# A nanobody against a charged helical surface

How does a binder grip a surface where charged and greasy side chains lie side by side? Covering the hydrocarbon is favorable, but it also strips water from neighboring charges, which then need partners. That is the problem posed by the helices of our target, a HEAT repeat domain-containing protein from Halobacteria. Every structure and binding outcome here is a computer prediction, not a measurement.

The target sequence: MSVTDTTDPAALYEHLAATAELPIERRASRLLGEAEAVADDLRDCSPDVQTQRAAIVLELLEEIEETGNPEADEHLECARTLAADLADDSGGS

The starting nanobody: QVQLVESGGGLVQAGGSLRLSCAASGFAFRSLLMGWYRQAPGKQRELVAAIYFFGRTNYADFVKGRFTISRGNAKNTVYLQMNSLSVEDTAVYYCATLVFPLLTRKLEEYWGQGTQVTVSS

Folding the sequences together gives this model.
């Protein structure tokens, strides 16, 4: 039952979108921009597709070592947690 | 714009092995995922294995270590090594990819035509 999910696709998107307004390192900016686009897309997907898309987001975010901006780093860490939860959701919470 | 060509399917006896290949061409964009799906008659299409851009892999539970997904040196070819095949593995196997074109910023999904795998008892 999807109503018992502990993660919020909208929150994932919002954290990633917030980084687009911050001064950050260029490689991190490109990866975050890709992650944002995937997170935007997954909000309208079925649960099985959301899990797959979240795994893509997580992989992209794990390639970012630093953003150069502490506020962006906080969003990034929240996004990693949310993406990991969504990618693991096939196990049923 | 992206074309996927599968090969390697066929008829094999139970306990045997097959290696599927999928060659992708026409890439103007980065492939975020390449994967194998299968569909048996009367069943829904299901994921078999996927490999992501940075090398993470994912396998369906029914694979149970029997299959291995891997990528060729040029990163535009993906393989599925299938060992210990059983009748339940009989299906059409499809290669698929998810790409992100930077110009449009819209995810695009492409599928191959499928290759039949038939496992006889």
């Amino acid at each position: 039952m999807s109503v018992t999910d502990t993660t919020d696709p909208a929150a994932l998107y919002e954290h990633l979108a917030a980084t687009a307004e911050l001064p950050i390192e260029r490689r991190a900016s490109r990866l975050l921009g890709e992650a944002e686009a995937v997170a935007d897309d997954l909000r309208d997907c079925s649960p099985d597709v959301q899990t797959q898309r979240a795994a893509i987001v997580l992989e992209l975010l794990e390639e970012i070592e630093e953003t150069g901006n502490p506020e962006a780093d906080e969003h990034l860490e929240c996004a990693r947690t949310l993406a990991a939860d969504l990618a693991d959701d096939s196990g049923g919470s | 714009q992206v074309q996927l060509v599968e090969s390697g399917g066929g008829l094999v006896q139970a306990g045997g092995s097959l290696r599927l290949s999928c060659a992708a061409s026409g890439f103007a964009f980065r492939s975020l995922l390449m994967g194998w799906y299968r569909q048996a008659p009367g069943k829904q299409r299901e994921l078999v294995a996927a490999i992501y851009f940075f090398g993470r892999t994912n396998y369906a539970d029914f694979v149970k270590g029997r299959f291995t997904i891997s990528r060729g040196n040029a990163k535009n070819t993906v393989y599925l090594q299938m060992n210990s095949l059983s009748v339940e593995d009989t299906a059409v196997y499809y290669c698929a990819t998810l790409v992100f074109p930077l110009l449009t910023r819209k995810l695009e999904e492409y599928w191959g035509q499928g290759t039949q795998v038939t496992v006889s008892s």

Numbering runs sequentially along each chain, without an antibody scheme. Each mutant is made from, and compared with, the best design so far, which I call the template.

## CDR2 and CDR1 at the glutamates

We begin with F53V, F54G and R56Y in CDR2. All three original residues make backbone hydrogen bonds to target Glu59, and Phe54 also lies against the target's Leu31, Glu59 and Glu63. The modelled interface improves, and this becomes the template. Val53 now meets target Leu60, Gly54 keeps its backbone bond, Tyr56 grazes Glu59, and binder Arg30 gains a salt bridge to target Glu63. The loop may fit more comfortably, but we cannot credit any one substitution here.

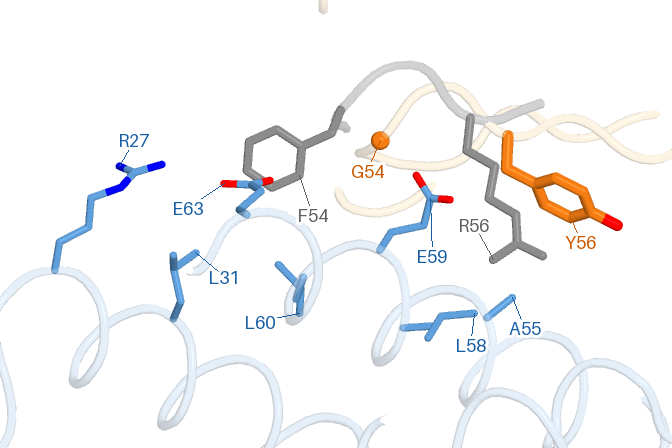
F54G and R56Y near target Leu31, Glu59 and Glu63, with old side chains gray, new ones orange and target residues blue. Only one of the repeated predictions is pictured each time, with dashes for its possible hydrogen bonds; the text counts only contacts that most of the models share.

In CDR1, binder Arg30 pairs with target Glu34 and Glu63, close to the target's own Arg30. With R30F, predicted affinity decreases sharply. The model finds no reliable placement for the binder, plausibly because a phenyl ring cannot partner those carboxylates.

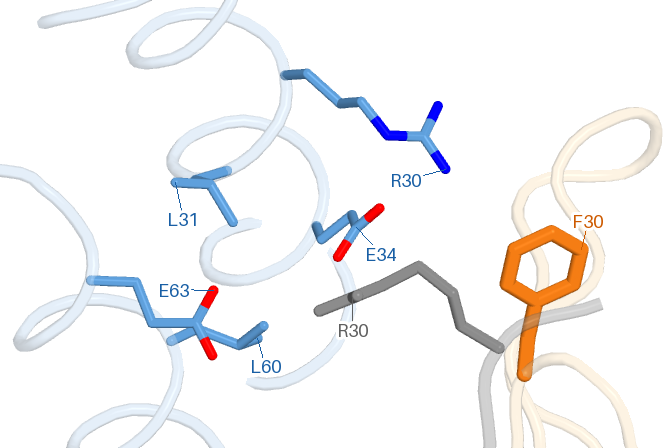
R30F beside target Arg30, Glu34 and Glu63.

## The edge of CDR3 and the neighboring loops

L102F changes a CDR3 leucine that has no consistent target contact. This mutant comes out ahead in the prediction, and we keep it. Phe102 only brushes target Glu34, while binder Leu107 gains contact with target Ala37, so the benefit may come indirectly, through loop shape.

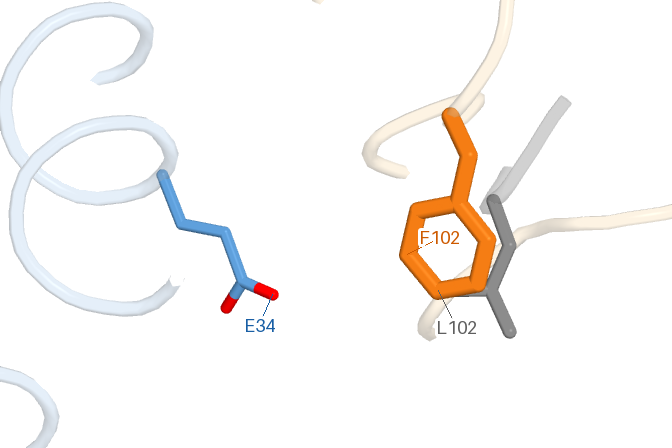
L102F next to target Glu34.

Back in CDR2, V53A trims the valine resting on target Leu60. The modelled interface deteriorates badly. Ala53 makes a backbone hydrogen bond to target Glu59 but loses Leu60, suggesting that one methyl group is too short for this hydrophobic contact.

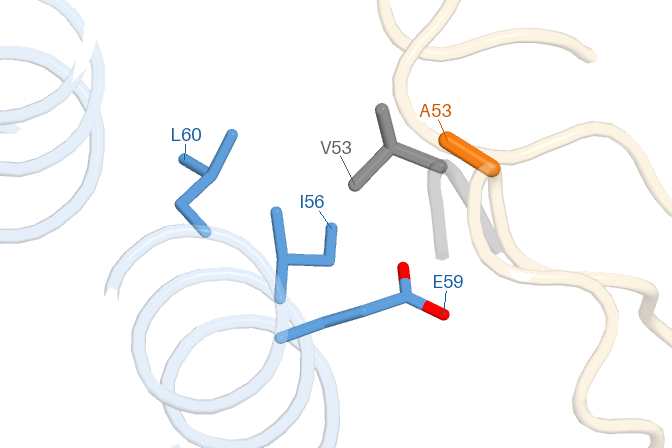
V53A with target Ile56, Glu59 and Leu60.

V53N replaces that same partner of Leu60 with an amide of similar size. It comes out far behind in the prediction, and its pose is uncertain. Size alone seems insufficient: a polar group is a poor neighbor for leucine.

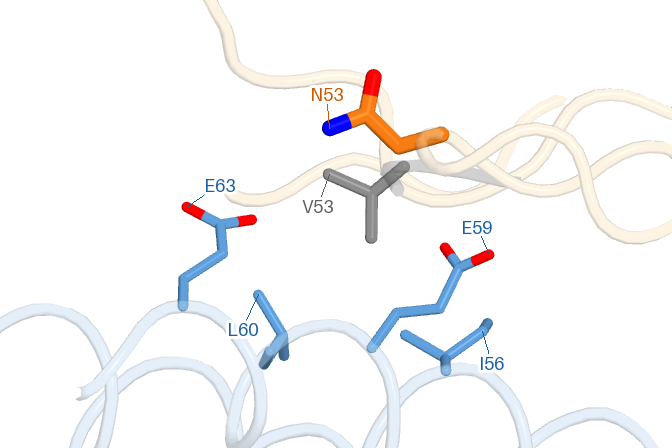
V53N among target Ile56, Glu59, Leu60 and Glu63.

Now consider R30K, where the binder's arginine lies against target Glu34 and forms salt bridges with it and Glu63. The substitution is expected to hurt. Lysine keeps the charge but holds no lasting contact, probably because its single amine cannot span two carboxylates as the broad guanidinium group does.

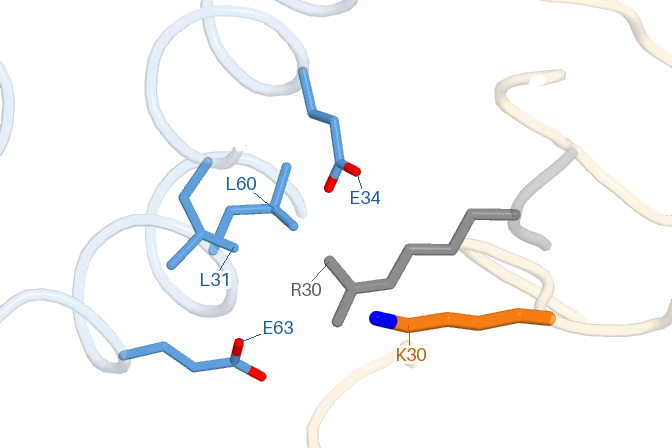
R30K near target Glu34 and Glu63.

R30D puts an acid in place of the arginine bridging those glutamates. Predicted affinity decreases greatly. Asp30 finds no stable partner, and binder Leu107 loses target Ala37, although the binder's framework Tyr37 gains a hydrogen bond to target Gln52. Charge repulsion likely compounds the loss of the salt bridges.

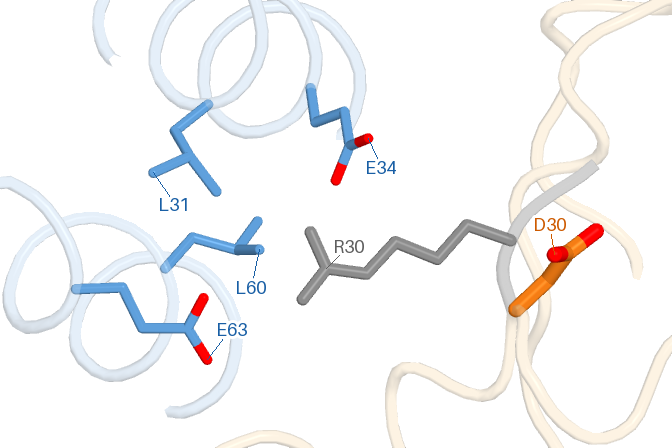
R30D with target Leu31, Glu34, Leu60 and Glu63.

## The packed face and its charged neighbors

Y52F removes the hydroxyl from a CDR2 tyrosine lying across target Gln52, Ala55 and Ile56. The modelled interface deteriorates. Phenylalanine touches the same residues, so the contacts do not explain the difference.

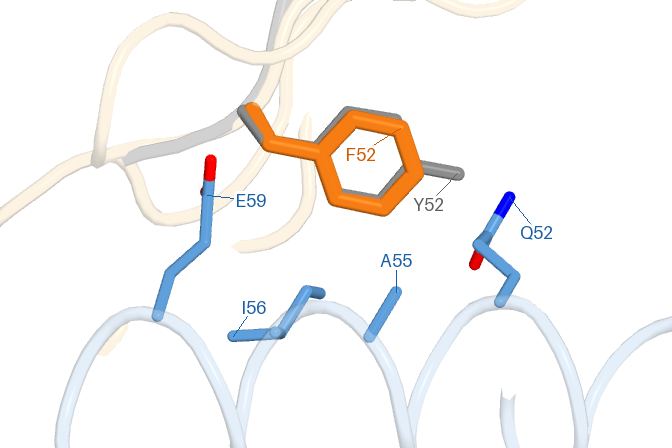
Y52F against target Gln52, Ala55, Ile56 and Glu59.

The next mutant combines Y52N, at that same tyrosine, with L98E and L107R in CDR3. Leu98 rests on target Arg53, and Leu107 on target Ala37, Val38 and Asp41. The combination falls far behind in the prediction, with no dependable binding geometry. The new charges look complementary to Arg53 and Asp41, but lost packing may outweigh any attraction. We cannot separate the three effects.

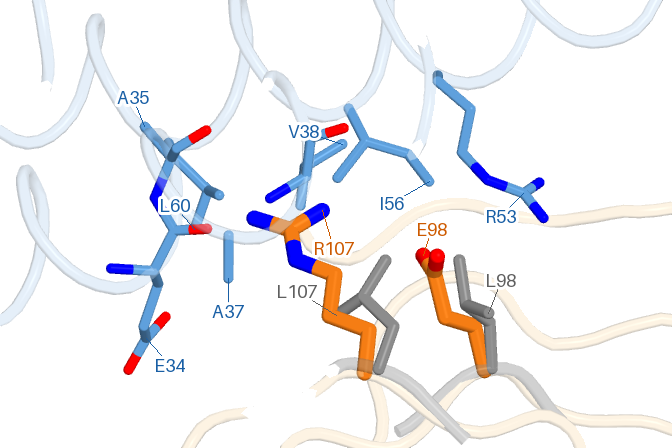
L107R and L98E, laid onto the template's pose, near target Ala37, Val38 and Arg53.

Y56R restores the original CDR2 arginine where tyrosine, in this template, makes a backbone hydrogen bond to target Glu59. Predicted affinity decreases. Yet Arg56 keeps that bond, leans on Glu59, and forms salt bridges with target Glu59 and Glu62, while binder Leu107 loses target Ala37. Perhaps these ion pairs do not repay the cost of shedding water.

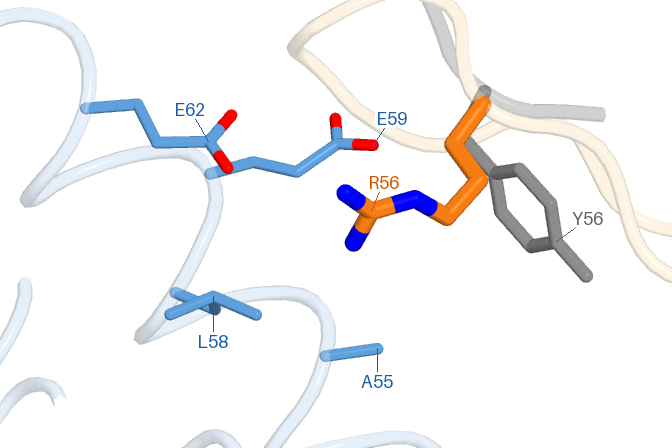
Y56R beside target Glu59 and Glu62.

R30E tries a longer acid in place of the binder arginine that pairs with target Glu34 and Glu63. This is expected to hurt severely. Glu30 has no persistent contact, and presumably repels both glutamates. New links from binder Tyr37 to target Gln52 and from binder Glu109 to target Arg53 do not compensate.

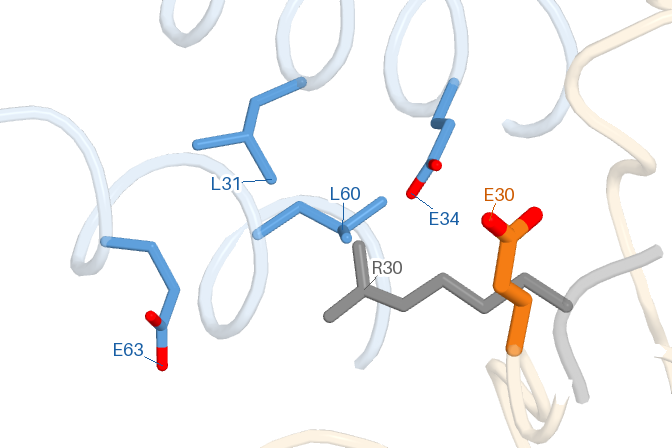
R30E near target Glu34 and Glu63.

## CDR3 along the helix

F102R exchanges the ring that skims target Glu34 for a positive charge. The mutant comes out behind in the prediction. Arg102 sits near the target's Arg30, where repulsion is a likely cost. Binder Tyr37 gains its bond to target Gln52, but binder Leu107 slips off target Ala37.

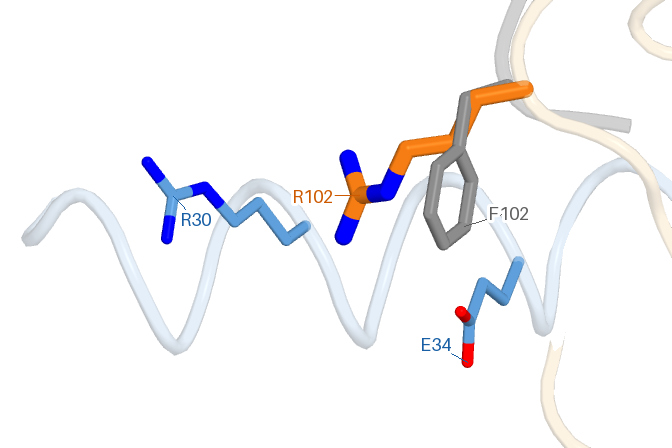
F102R with target Arg30 and Glu34.

L107Y enlarges the leucine covering target Ala37, Val38 and Asp41. The modelled interface deteriorates markedly. Tyrosine keeps Val38 and Asp41, even hydrogen bonding to the latter, but loses Ala37. Binder Leu32, Val53 and Tyr56 pick up target Leu60, Glu59 and Ala55 respectively, which suggests that the larger ring shifts how the binder sits.

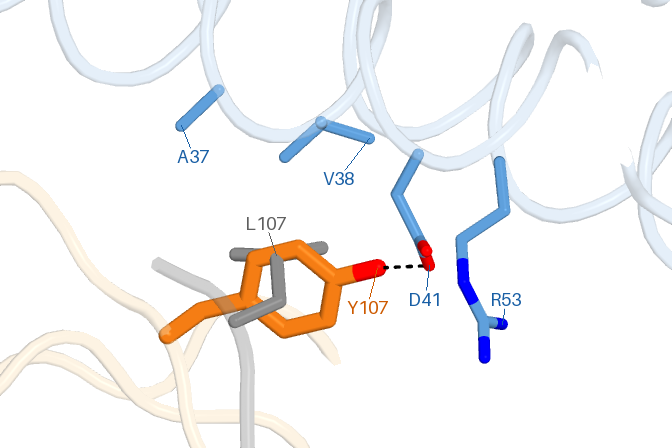
L107Y among target Ala37, Val38, Asp41 and Arg53.

With F100I, a branched aliphatic chain replaces the CDR3 ring lying on target Glu34 and Ala37. Predicted affinity increases, and we have a new template. Ile100 retains both contacts, binder Tyr37 bonds to target Gln52, and binder Leu107 trades target Ala37 for Arg53. The smaller side chain may let its neighbors settle more snugly.

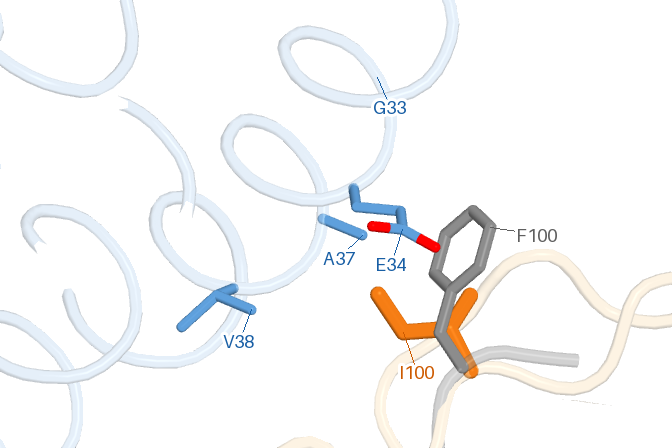
F100I against target Gly33, Glu34, Ala37 and Val38.

## CDR1 and CDR3 at the hydrophobic patch

Next we make L33I, Y56S and E109D, one in each loop. Leu33 contacts target Gln52 and Ile56, while Tyr56 and Glu109 just reach target Glu59 and Arg53 respectively. Together they are expected to hurt. Ile33 keeps its partners and Ser56 hydrogen bonds to Glu59, but Asp109 holds nothing consistently. Binder Arg30 gains packing against target Glu34 while losing its Glu63 bridge, and binder Tyr37 and Ile100 release target Gln52 and Ala37. Those losses may explain the result, though no single substitution can be blamed.

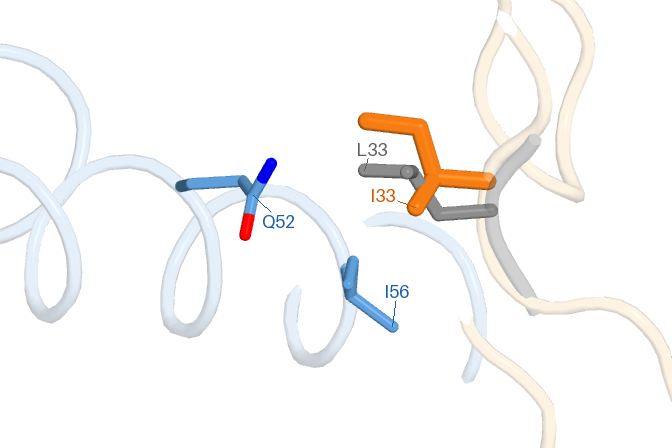
L33I beside target Gln52 and Ile56.

We try L107Y on this template, where the leucine touches target Val38, Asp41 and Arg53. Predicted affinity again decreases steeply, and this time no convincing pose emerges. In both backgrounds, tyrosine appears too bulky.

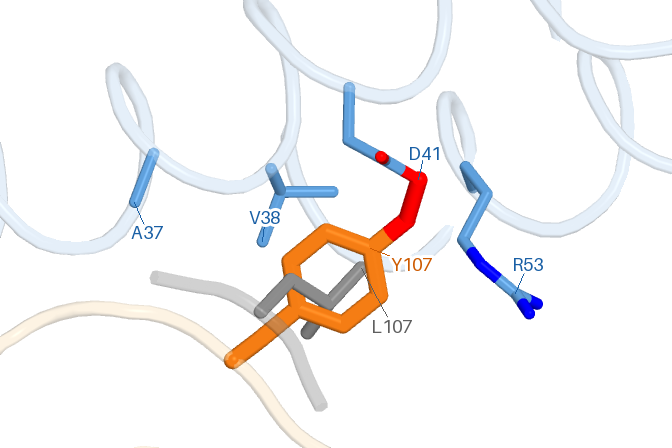
L107Y with target Ala37, Val38, Asp41 and Arg53.

In CDR1, L32W places an indole where leucine meets target Ile56. The mutant lands far behind in the prediction. The model cannot settle on a bound arrangement, perhaps because the ring has too little room.

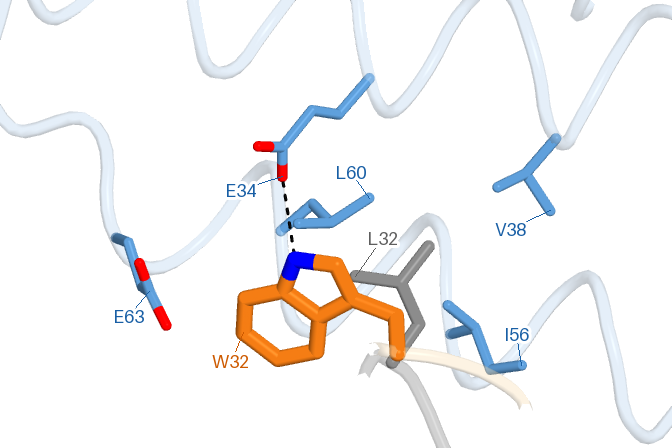
L32W near target Val38, Ile56 and Leu60.

L32F offers a smaller ring at that same contact with Ile56. The modelled interface deteriorates just as clearly into the range of large losses, and the placement is again uncertain. Both rings are hydrophobic, so leucine's size and shape probably matter here.

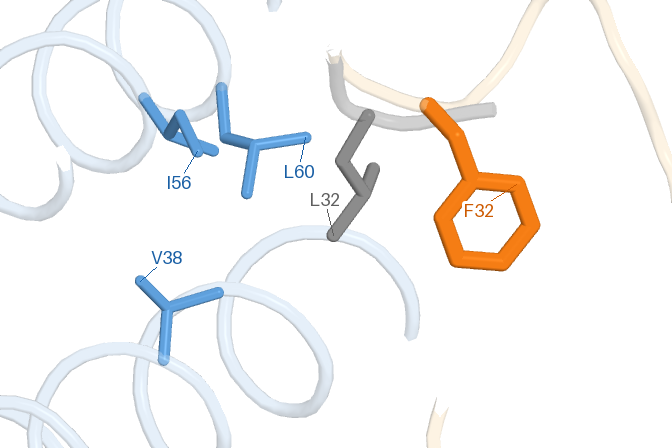
L32F, laid onto the template's pose, with target Val38, Ile56 and Leu60.

## The whole interface

The best design carries F53V, F54G, R56Y, F100I and L102F. It comes out far ahead of the start in the prediction, with a confidently modelled interface.

Its sequence: QVQLVESGGGLVQAGGSLRLSCAASGFAFRSLLMGWYRQAPGKQRELVAAIYVGGYTNYADFVKGRFTISRGNAKNTVYLQMNSLSVEDTAVYYCATLVIPFLTRKLEEYWGQGTQVTVSS

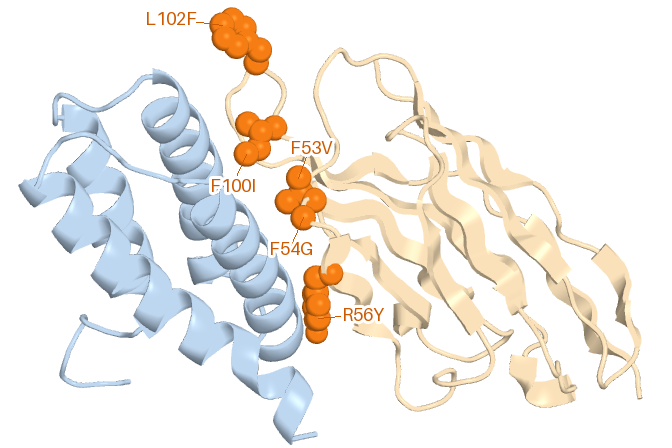
The final complex, with the target pale blue, the binder pale orange and side chains that differ from the start as orange spheres.

So what does this target want? The predictions favor arginine at binder position 30, spanning target Glu34 and Glu63, and even lysine falls short. They favor medium-sized aliphatic side chains for packing: binder Leu32 on target Ile56, Val53 on Leu60, Ile100 on Glu34 and Ala37, and Leu107 on Val38, Asp41 and Arg53. Binder Leu33, Tyr37 and Leu98 add contacts, though none is tested alone.

In CDR2, the favored design has tyrosines at 52 and 56, with Gly54 and Gly55 offering backbone hydrogen bonds to target Glu59. At the edge of CDR3, phenylalanine is preferred at 102. The predictions argue against acids or phenylalanine at binder position 30, aromatic bulk at 32 or 107, a smaller or polar residue at 53, and arginine at 56 or 102, however inviting the nearby glutamates look.